# Antibody Fv mutants against a DUF2164 domain-containing protein

The target is a DUF2164 domain-containing protein.

Target sequence: MKKLELTEERRVTLRGHLQTLFATEFNERLSDFRADDIIDLMIKTLGPAVYNQAVADVRAHLQGKLDDLDGEVWVEDSH

Starting antibody Fv, heavy and light chains, each numbered sequentially from its first residue: VH: QVQLQESGPGLVKPSETLSLTCSISGVSISSYEWSWIRQSPGKGLEWIGYIFSSGNTNYNPSLKSRLTISVDTSKNQFSLKITSVTAADTAVYYCASEKETRNSLEDYWGQGTPVTVSS VL: EIVLTQSPATLSVSPGGRASLSCRASQSIKFALSWYQQKPGQAPRLVIYGYSKRATDISPRFSGSRSGTDFNLTISRMQSGDFAVYFCQQSLFLPLTFGQGTKLEIK

Predicted structure:
């Protein structure tokens, strides 16, 4: 995976969240362009961290399932 | 080229609802931010509200309780409704758009449509 | 709400002259000031945004400046098409607001 990208639909939704935040908390207008700048910054800086942590979490979970399997399929040796 | 055109009744009776539509050509409505602005001799230019590409709206608090701005993406139009109108709502109504980029601000306005509130 | 106070209300300038229009904001709006030109029977037209940046196809005769909360529009070598009403508008804080206008007329 070389580059994290958003679908246009998800980008539009994020713009809306940012615009609401600025209007309600700062009483400020945030343009689509500036919202996109913030989103792009977050994709570049926060995105890889979240992505890599998610991969690590999934790997750990799967390893736990593999460890459980060893005990579930164990067969006793009677000789 | 972006083109905007206001349409709607030019005369509205007091206490009724003012309803206007802005038809857009040249761009998709989802690509720009859209505004309603009105102009009267007594109050000059007054920002009514705008709608973002997300569909979220911001309304002028002075009108918020009576105001609805909505989008019809299938017709490439957005609309304005103001309920319970009075003579103070008499004005020329403009729809407008802008699009900020890193090095520019694109600015488009309709021609304006006069609305009179009178018995 | 941010109040924009324009002065003078009317400014008379001879063709070829220089006009200076003032707009004062009631609190800091940073650089978020635009100037619009409006001729009779027409919609406003953007001239300056970001207090000093010219809109597309606007003559270099138009320039904008800022000192704190005081903003100015200067038009040099006035031509017949420059006589109009000019409005300032702030775009940072909600609700967006306009000044009351300065009418620029032939002396």
């Amino acid at each position: 995976m070389k580059k994290l990208e958003l679908t246009e639909e998800r980008r539009v939704t994020l713009r809306g969240h940012l615009q609401t935040l600025f209007a309600t908390e700062f009483n400020e207008r945030l343009s689509d362009f500036r919202a996109d700048d913030i989103i792009d910054l977050m994709i570049k800086t926060l995105g890889p961290a979240v992505y890599n942590q998610a991969v690590a979490d999934v790997r750990a979970h799967l390893q736990g399932k593999l460890d459980d399997l060893d005990g579930e399929v164990w067969v006793e040796d009677s000789h | 080229q972006v083109q905007l055109q206001e349409s709607g009744p030019g005369l509205v009776k007091p206490s009724e609802t003012l309803s206007l539509t802005c038809s857009i050509s040249g761009v998709s409505i989802s690509s720009y931010e859209w505004s309603w602005i009105r102009q009267s001799p007594g109050k000059g230019l007054e920002w009514i509200g705008y709608i973002f590409s997300s569909g979220n709206t911001n309304y002028n608090p002075s009108l918020k309780s009576r105001l609805t701005i909505s989008v019809d993406t299938s017709k490439n139009q957005f609309s304005l409704k103001i309920t319970s109108v009075t003579a103070a709502d008499t004005a020329v109504y403009y729809c407008a758009s802008e699009k900020e980029t890193r090095n520019s601000l694109e600015d488009y306005w309709g021609q304006g449509t006069p609305v009179t509130v009178s018995s | 709400e941010i109040v924009l106070t324009q002065s003078p209300a009317t400014l008379s300038v001879s063709p070829g002259g220089r006009a200076s229009l003032s707009c004062r904001a009631s609190q800091s709006i940073k650089f978020a000031l635009s100037w619009y030109q409006q001729k009779p029977g027409q919609a406003p037209r953007l001239v300056i945004y970001g207090y000093s940046k010219r809109a597309t196809d606007i003559s270099p005769r138009f320039s904008g400046s800022r000192s704190g909360t005081d903003f100015n529009l200067t038009i040099s070598r006035m031509q017949s098409g420059d006589f109009a009403v000019y409005f300032c508008q702030q775009s940072l804080f909600l609700p967006l607001t306009f000044g009351q206008g300065t009418k620029l007329e032939i002396k």

Every structure and every binding outcome on this page is computed from modelled complexes of the antibody and its target; none of it is measured.

## 1. Heavy E98→L + heavy R102→I

Predicted binding is evaluated for heavy E98→L + heavy R102→I, a double substitution in CDR-H3, which hurts it. The baseline remains the starting design.

In the baseline, heavy E98 forms a salt bridge with target R29. Heavy R102 lies against target F33 and forms a salt bridge with target D37. The mutant gives no trustworthy modelled pose, so the new contacts of L98 and I102 are unknown. A likely reason for the loss is that uncharged aliphatic side chains cannot replace these charge pairings. The two substitutions are made together, so the mutant doesn't show which one matters more.

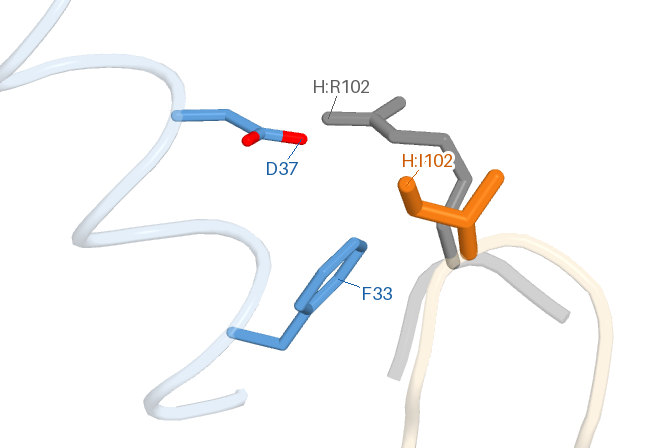
Close-up of heavy R102→I with target F33 and D37; the old side chain is gray, the new one orange and the target residues blue. Dashes in these pictures mark polar contacts in a single prediction; the text counts only contacts that most of the models share.

## 2. Light A32→F

With light A32→F, in CDR-L1, the predicted association of the antibody with the target seems to hold. The substitution is not carried forward.

Light A32 has no lasting contact with the target. The phenylalanine reaches target R34, and the neighbouring light F31 now touches R34 as well. An aromatic ring can rest against an arginine side chain, so the new contacts are plausible. They bring no predicted gain, and the contacts alone don't explain why.

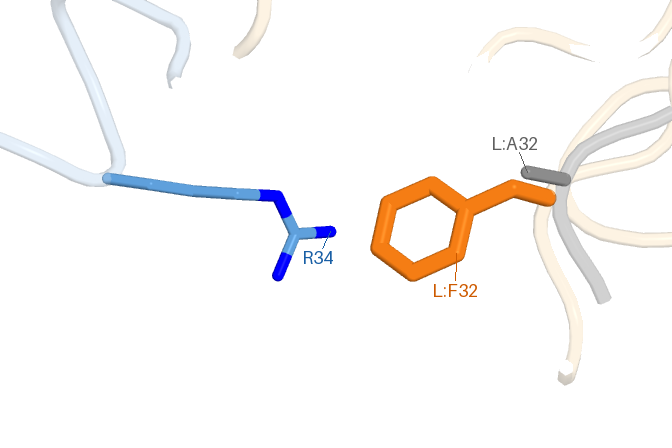
Close-up of light A32→F with target R34.

## 3. Heavy F52→Y + light S91→D

Versus the baseline, the heavy F52→Y + light S91→D mutant is probably the stronger binder by prediction. Both substitutions are carried forward into a new baseline.

Heavy position 52 is in CDR-H2, where the original phenylalanine rests against target Q19 and R29. Tyrosine keeps both contacts. Light position 91 is in CDR-L3, where serine makes only slight contact with target R29. Aspartate forms a salt bridge with that arginine.

The new pairing of opposite charges is a reasonable explanation for the gain. It remains an inference, because neither substitution is tested alone and tyrosine may also contribute.

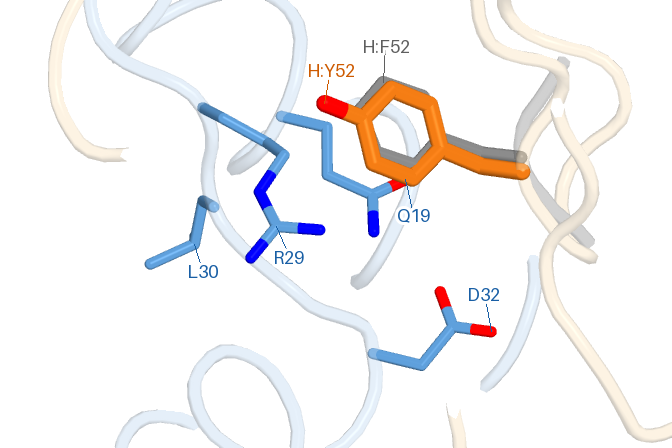
Close-up of heavy F52→Y with target Q19, R29, L30 and D32.

## 4. Heavy S53→K

Predicted binding is evaluated for heavy S53→K, in CDR-H2, which hurts it. The baseline keeps serine.

Heavy S53 hydrogen-bonds to target R15 and D32. Lysine stays close to D32, touching it and hydrogen-bonding to it through the lysine's own backbone, but the bond to R15 is gone. Other contacts disappear too: heavy Y52 leaves target R29, heavy S54 loses its hydrogen bond to target Q19, and heavy E100 no longer lies against target R34.

Lysine's positive charge suits D32 but not R15, which probably contributes to the weaker prediction.

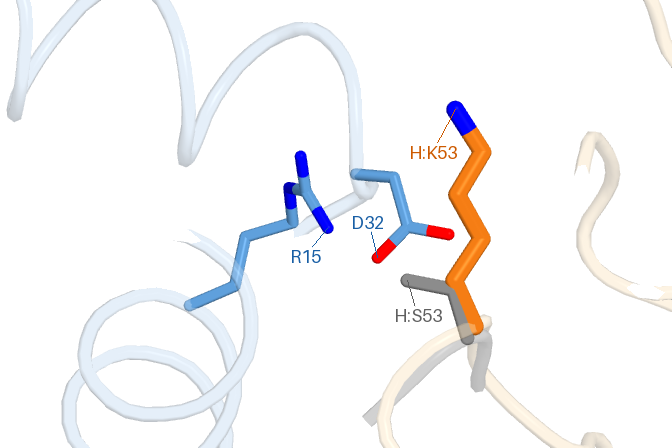
Close-up of heavy S53→K with target R15 and D32.

## 5. Heavy Y50→D + light L94→S

With heavy Y50→D + light L94→S, the predicted association of the antibody with the target seems to deteriorate. Neither substitution enters the baseline.

Heavy Y50, in CDR-H2, touches target R29 and hydrogen-bonds to it. Aspartate replaces this with a salt bridge, but light D91 loses its own salt bridge with the same arginine. In CDR-L3, light L94 covers target A23, N27, E28 and R29, with two hydrogen bonds to N27. Serine keeps only a slight contact with N27.

Elsewhere, heavy Y52 trades R29 for target L30, touching it and hydrogen-bonding to its backbone, while light K30 forms a salt bridge with target E28. These gains don't offset the predicted loss. Serine is probably too small to replace leucine's broad contact, although the effect of Y50→D can't be separated from it.

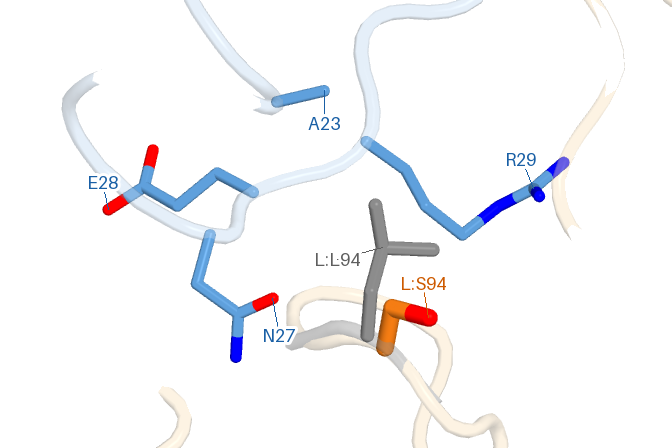
Close-up of light L94→S with target A23, N27, E28 and R29.

## 6. Light A32→F, on the current baseline

Versus the baseline, the light A32→F mutant is probably an equally good binder by prediction. This CDR-L1 substitution, now tested alongside heavy Y52 and light D91, is again left out.

Alanine has no lasting target contact, and phenylalanine again settles against target R34. This time heavy E100 gives up its packing against R34, while heavy Y52 gains a hydrogen bond to the backbone of target L30. The new aromatic contact may simply take the place of an older one, which would fit the unchanged prediction.

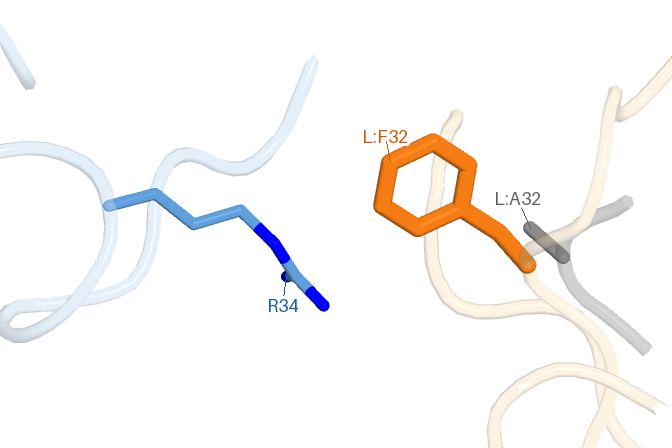
Close-up of light A32→F with target R34.

## 7. Heavy Y32→L + heavy E98→D

Predicted binding is evaluated for heavy Y32→L + heavy E98→D, which neither helps nor hurts it. The baseline stays unchanged.

Heavy Y32, in CDR-H1, makes only a slight contact with target D32, and leucine does no more. In CDR-H3, heavy E98 has a salt bridge with target R29. Aspartate keeps the negative charge, but its side chain is shorter and is left with a faint contact. Heavy Y52 also loses R29, and heavy E100 loses its packing against target R34.

The prediction holds despite these losses. Perhaps R29 needs heavy E98 less when light D91 also offers it a negative charge.

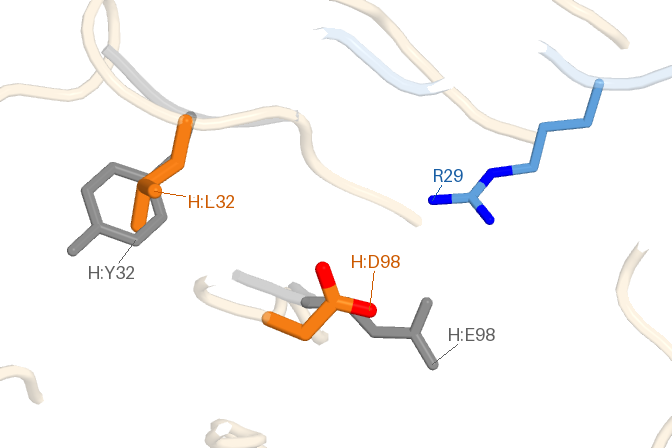
Close-up of heavy E98→D and heavy Y32→L with target R29.

## 8. Heavy Y32→P + heavy S53→L

With heavy Y32→P + heavy S53→L, the predicted association of the antibody with the target seems to deteriorate. Both substitutions are dropped.

In CDR-H1, proline makes the same slight contact with target D32 as heavy Y32 does. The clearer change is in CDR-H2, where heavy S53 hydrogen-bonds to target R15 and D32. Leucine turns to target V12 instead and makes neither bond. Heavy E33 loses its hydrogen bond to the backbone of D32, along with an unfavourable closeness to that residue's like charge. Heavy Y50 loses its hydrogen bond to target R29, and heavy Y52 gains one to the backbone of target L30.

A nonpolar side chain can't replace serine's polar contacts, which probably matters here, but the effect of proline isn't isolated.

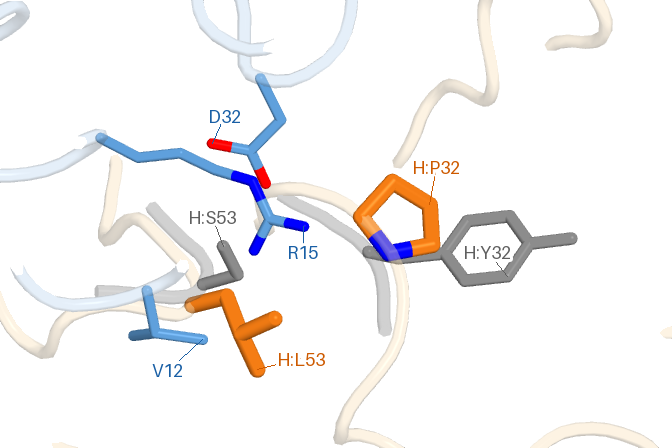
Close-up of heavy S53→L and heavy Y32→P with target V12, R15 and D32.

## 9. Heavy T101→D

Versus the baseline, the heavy T101→D mutant is probably an equally good binder by prediction. The baseline retains threonine.

Heavy T101, in CDR-H3, only grazes target F33, and so does aspartate. The neighbouring heavy E100 loses its packing against target R34. The added negative charge finds no partner in the model, which may be why it brings no benefit.

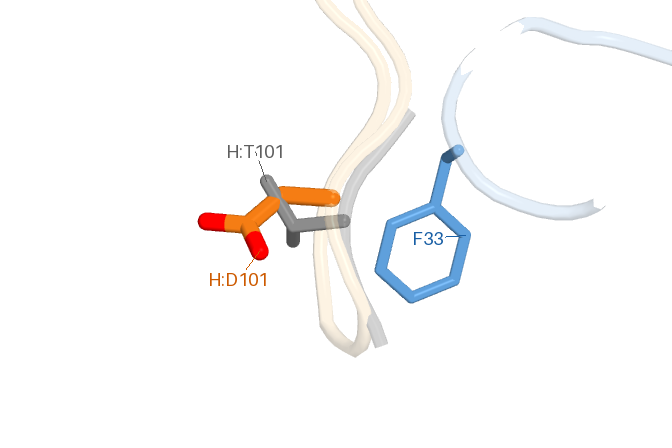
Close-up of heavy T101→D with target F33.

## 10. Light L94→R

Predicted binding is evaluated for light L94→R, in CDR-L3, which hurts it badly. The baseline keeps leucine.

Light L94 touches target A23, N27, E28 and R29, and makes two hydrogen bonds to N27. The arginine mutant has no dependable modelled pose, so its own contacts can't be described. A larger, positively charged side chain next to target R29 is a probable source of trouble, even with the acidic E28 nearby.

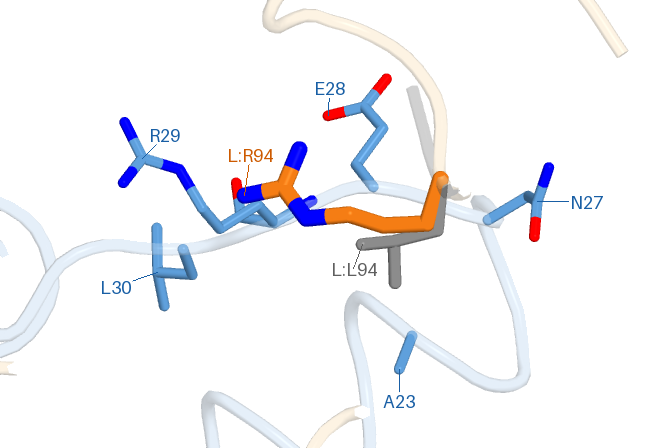
Close-up of light L94→R, with the mutant laid onto the earlier design's pose, and target A23, N27, E28, R29 and L30.

## 11. Heavy S54→N + heavy R102→L

With heavy S54→N + heavy R102→L, the predicted association of the antibody with the target seems to deteriorate. Neither substitution is kept.

In CDR-H2, heavy S54 hydrogen-bonds to target Q19. Asparagine makes only light contact with target V12, G16 and Q19. In CDR-H3, leucine stays against target F33 as heavy R102 does, but loses the salt bridge with target D37.

Nearby, heavy Y52 loses target R29, heavy S53 loses its hydrogen bond to target R15, and heavy N56 loses one to the backbone of G16. Leaving D37 without a positive partner is a likely cost, but the pair doesn't isolate it.

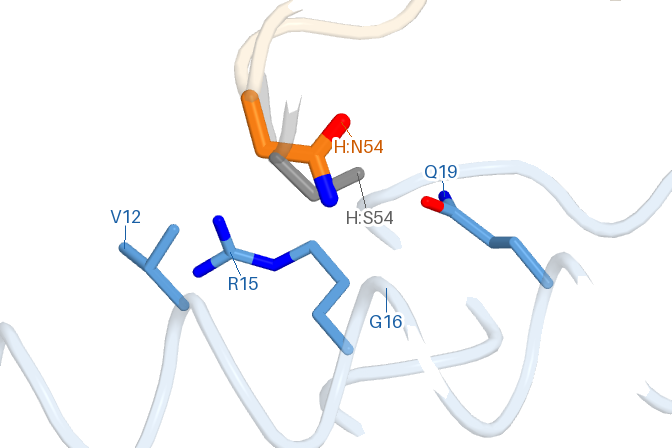
Close-up of heavy S54→N with target V12, R15, G16 and Q19.

## 12. Heavy T101→S

Versus the baseline, the heavy T101→S mutant is probably an equally good binder by prediction. The baseline does not change.

At this CDR-H3 position, serine has the same marginal contact with target F33 as threonine. Heavy Y52 also comes to rest against target L30. The substitution is small and keeps the hydroxyl group, so a neutral result is unsurprising.

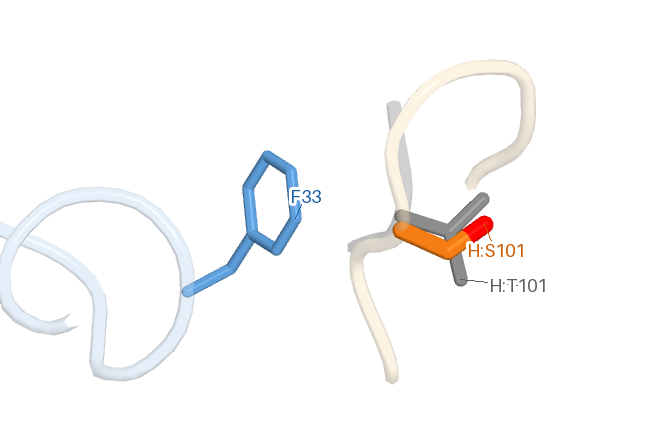
Close-up of heavy T101→S with target F33.

## 13. Heavy E33→K

Predicted binding is evaluated for heavy E33→K, in CDR-H1, which hurts it badly. Glutamate stays in the baseline.

Heavy E33 touches target S31 and hydrogen-bonds to the backbone of target D32, although its charge sits close to the like charge of D32. Lysine removes that repulsion in principle, yet the mutant yields no reliable modelled pose. Reversing the charge probably creates a worse conflict with target R29, which heavy E33 pairs with in the starting model.

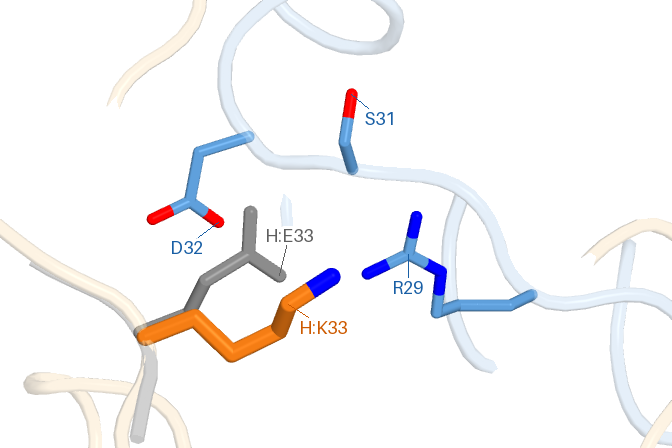
Close-up of heavy E33→K, with the mutant laid onto the earlier design's pose, and target R29, S31 and D32.

## 14. Heavy E33→Y

With heavy E33→Y, the predicted association of the antibody with the target seems to deteriorate. The baseline again keeps glutamate in CDR-H1.

Tyrosine touches target R29 and D32 and hydrogen-bonds to R29. It gives up glutamate's contact with target S31 and its hydrogen bond to the D32 backbone. Heavy Y52 also loses R29, and heavy E100 loses its packing against target R34. Tyrosine is polar but uncharged, so it probably can't replace a negative charge near R29.

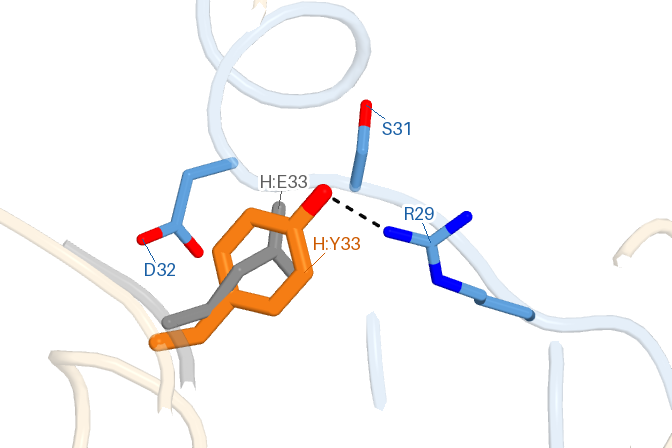
Close-up of heavy E33→Y with target R29, S31 and D32.

## 15. Heavy N56→Y + heavy E98→V

Versus the baseline, the heavy N56→Y + heavy E98→V mutant is probably an equally good binder by prediction. Neither substitution is carried forward.

Heavy N56, in CDR-H2, lies against target G16, hydrogen-bonding to its backbone and to target T20. Tyrosine instead covers target Q19, T20 and A23. In CDR-H3, valine has no lasting contact and loses heavy E98's salt bridge with target R29. Light D91 gains a hydrogen bond to R29 through its own backbone.

The wider contact of tyrosine may balance the lost polar and charged ones, but the pair can't show each contribution.

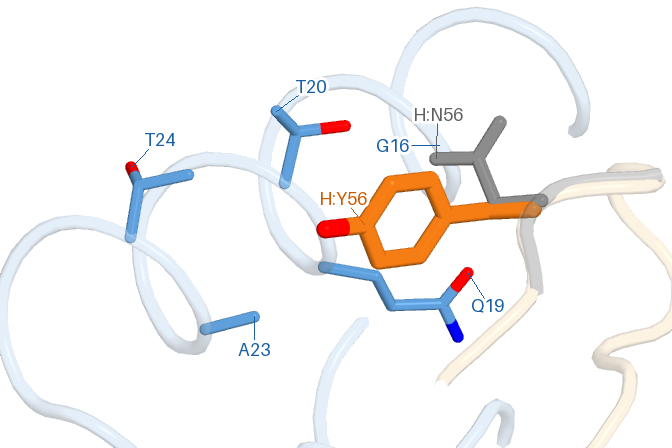
Close-up of heavy N56→Y with target G16, Q19, T20, A23 and T24.

## 16. Heavy N56→V

Predicted binding is evaluated for heavy N56→V, in CDR-H2, which helps it. Valine enters the baseline.

Valine keeps the contact with target G16 but gives up asparagine's hydrogen bonds to the G16 backbone and to target T20. Heavy Y52 now touches target L30 and hydrogen-bonds to its backbone, while heavy S54 touches target R15. A compact nonpolar side chain probably suits the surface at G16, and the neighbouring contacts may add to the gain.

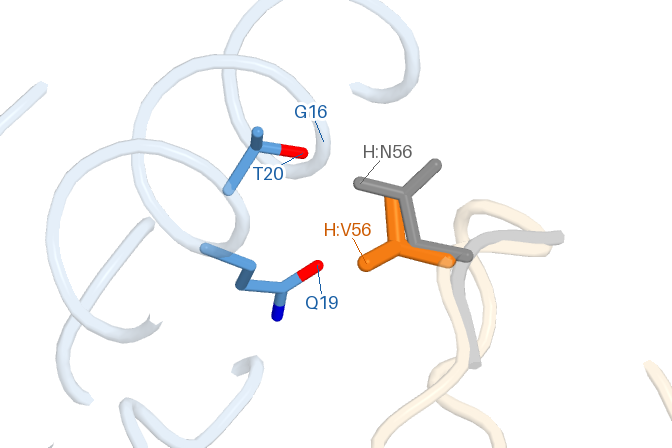
Close-up of heavy N56→V with target G16, Q19 and T20.

## 17. Heavy Y50→L

With heavy Y50→L, in CDR-H2, the predicted association of the antibody with the target seems to improve. Leucine joins the baseline.

Heavy Y50 touches target R29 and hydrogen-bonds to it. Leucine keeps the contact without the hydrogen bond, and light D91 loses the backbone hydrogen bond it makes to R29. The listed contacts therefore shrink while the prediction improves, and they don't explain the gain.

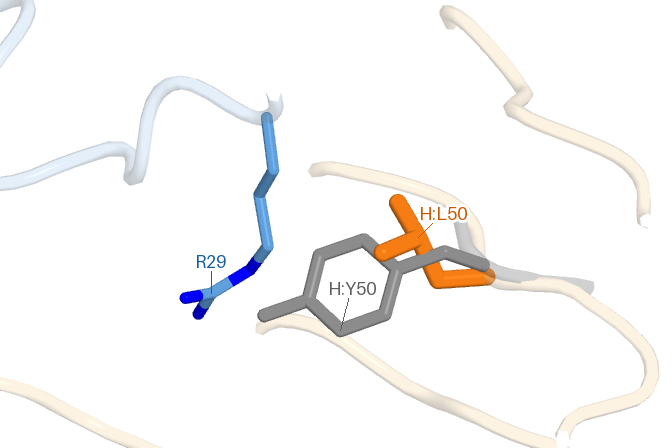
Close-up of heavy Y50→L with target R29.

## The best design

The overall best is the last baseline, which combines heavy F52→Y, light S91→D, heavy N56→V and heavy Y50→L. Its predicted binding is far better than that of the starting design, and its modelled interface is moderately confident.

Final sequence: VH: QVQLQESGPGLVKPSETLSLTCSISGVSISSYEWSWIRQSPGKGLEWIGLIYSSGVTNYNPSLKSRLTISVDTSKNQFSLKITSVTAADTAVYYCASEKETRNSLEDYWGQGTPVTVSS VL: EIVLTQSPATLSVSPGGRASLSCRASQSIKFALSWYQQKPGQAPRLVIYGYSKRATDISPRFSGSRSGTDFNLTISRMQSGDFAVYFCQQDLFLPLTFGQGTKLEIK

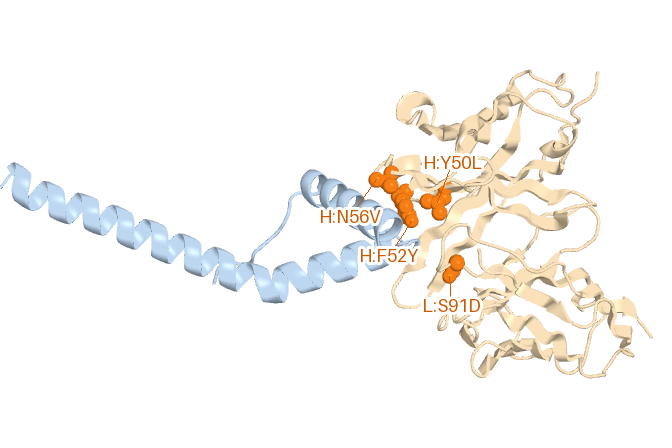
The whole final complex, with the target pale blue, the antibody pale orange and the side chains that differ from the start shown as orange spheres.

## What this target wants from a binder

The predictions favor negative charge around target R29. Heavy E33 is the clearest case, since both lysine and tyrosine weaken the prediction there. Light D91 appears in a pair that helps. Heavy E98 seems more expendable: aspartate and valine hold in their pairs, and the worse result with leucine comes alongside the loss of heavy R102.

Light position 94 favors leucine, which spans target A23, N27, E28 and R29. Arginine is strongly disfavored, and serine fares worse in a pair. Heavy position 53 favors a small polar residue between target R15 and D32. Lysine weakens the prediction alone, and leucine does so alongside another substitution. A positive residue at heavy 102, facing target D37, also looks worth keeping, though both of its replacements are tested in pairs.

In CDR-H2, the predictions favor compact nonpolar side chains at two positions: valine at heavy 56, beside target G16, and leucine at heavy 50, against R29. Heavy Y52 is compatible with the best design, but its own contribution is unresolved. Light 32 and heavy 101 tolerate the changes tried without gain, so they offer little leverage here. The main things to avoid are positive charge near R29 or R15 and the loss of leucine's broad contact at light 94.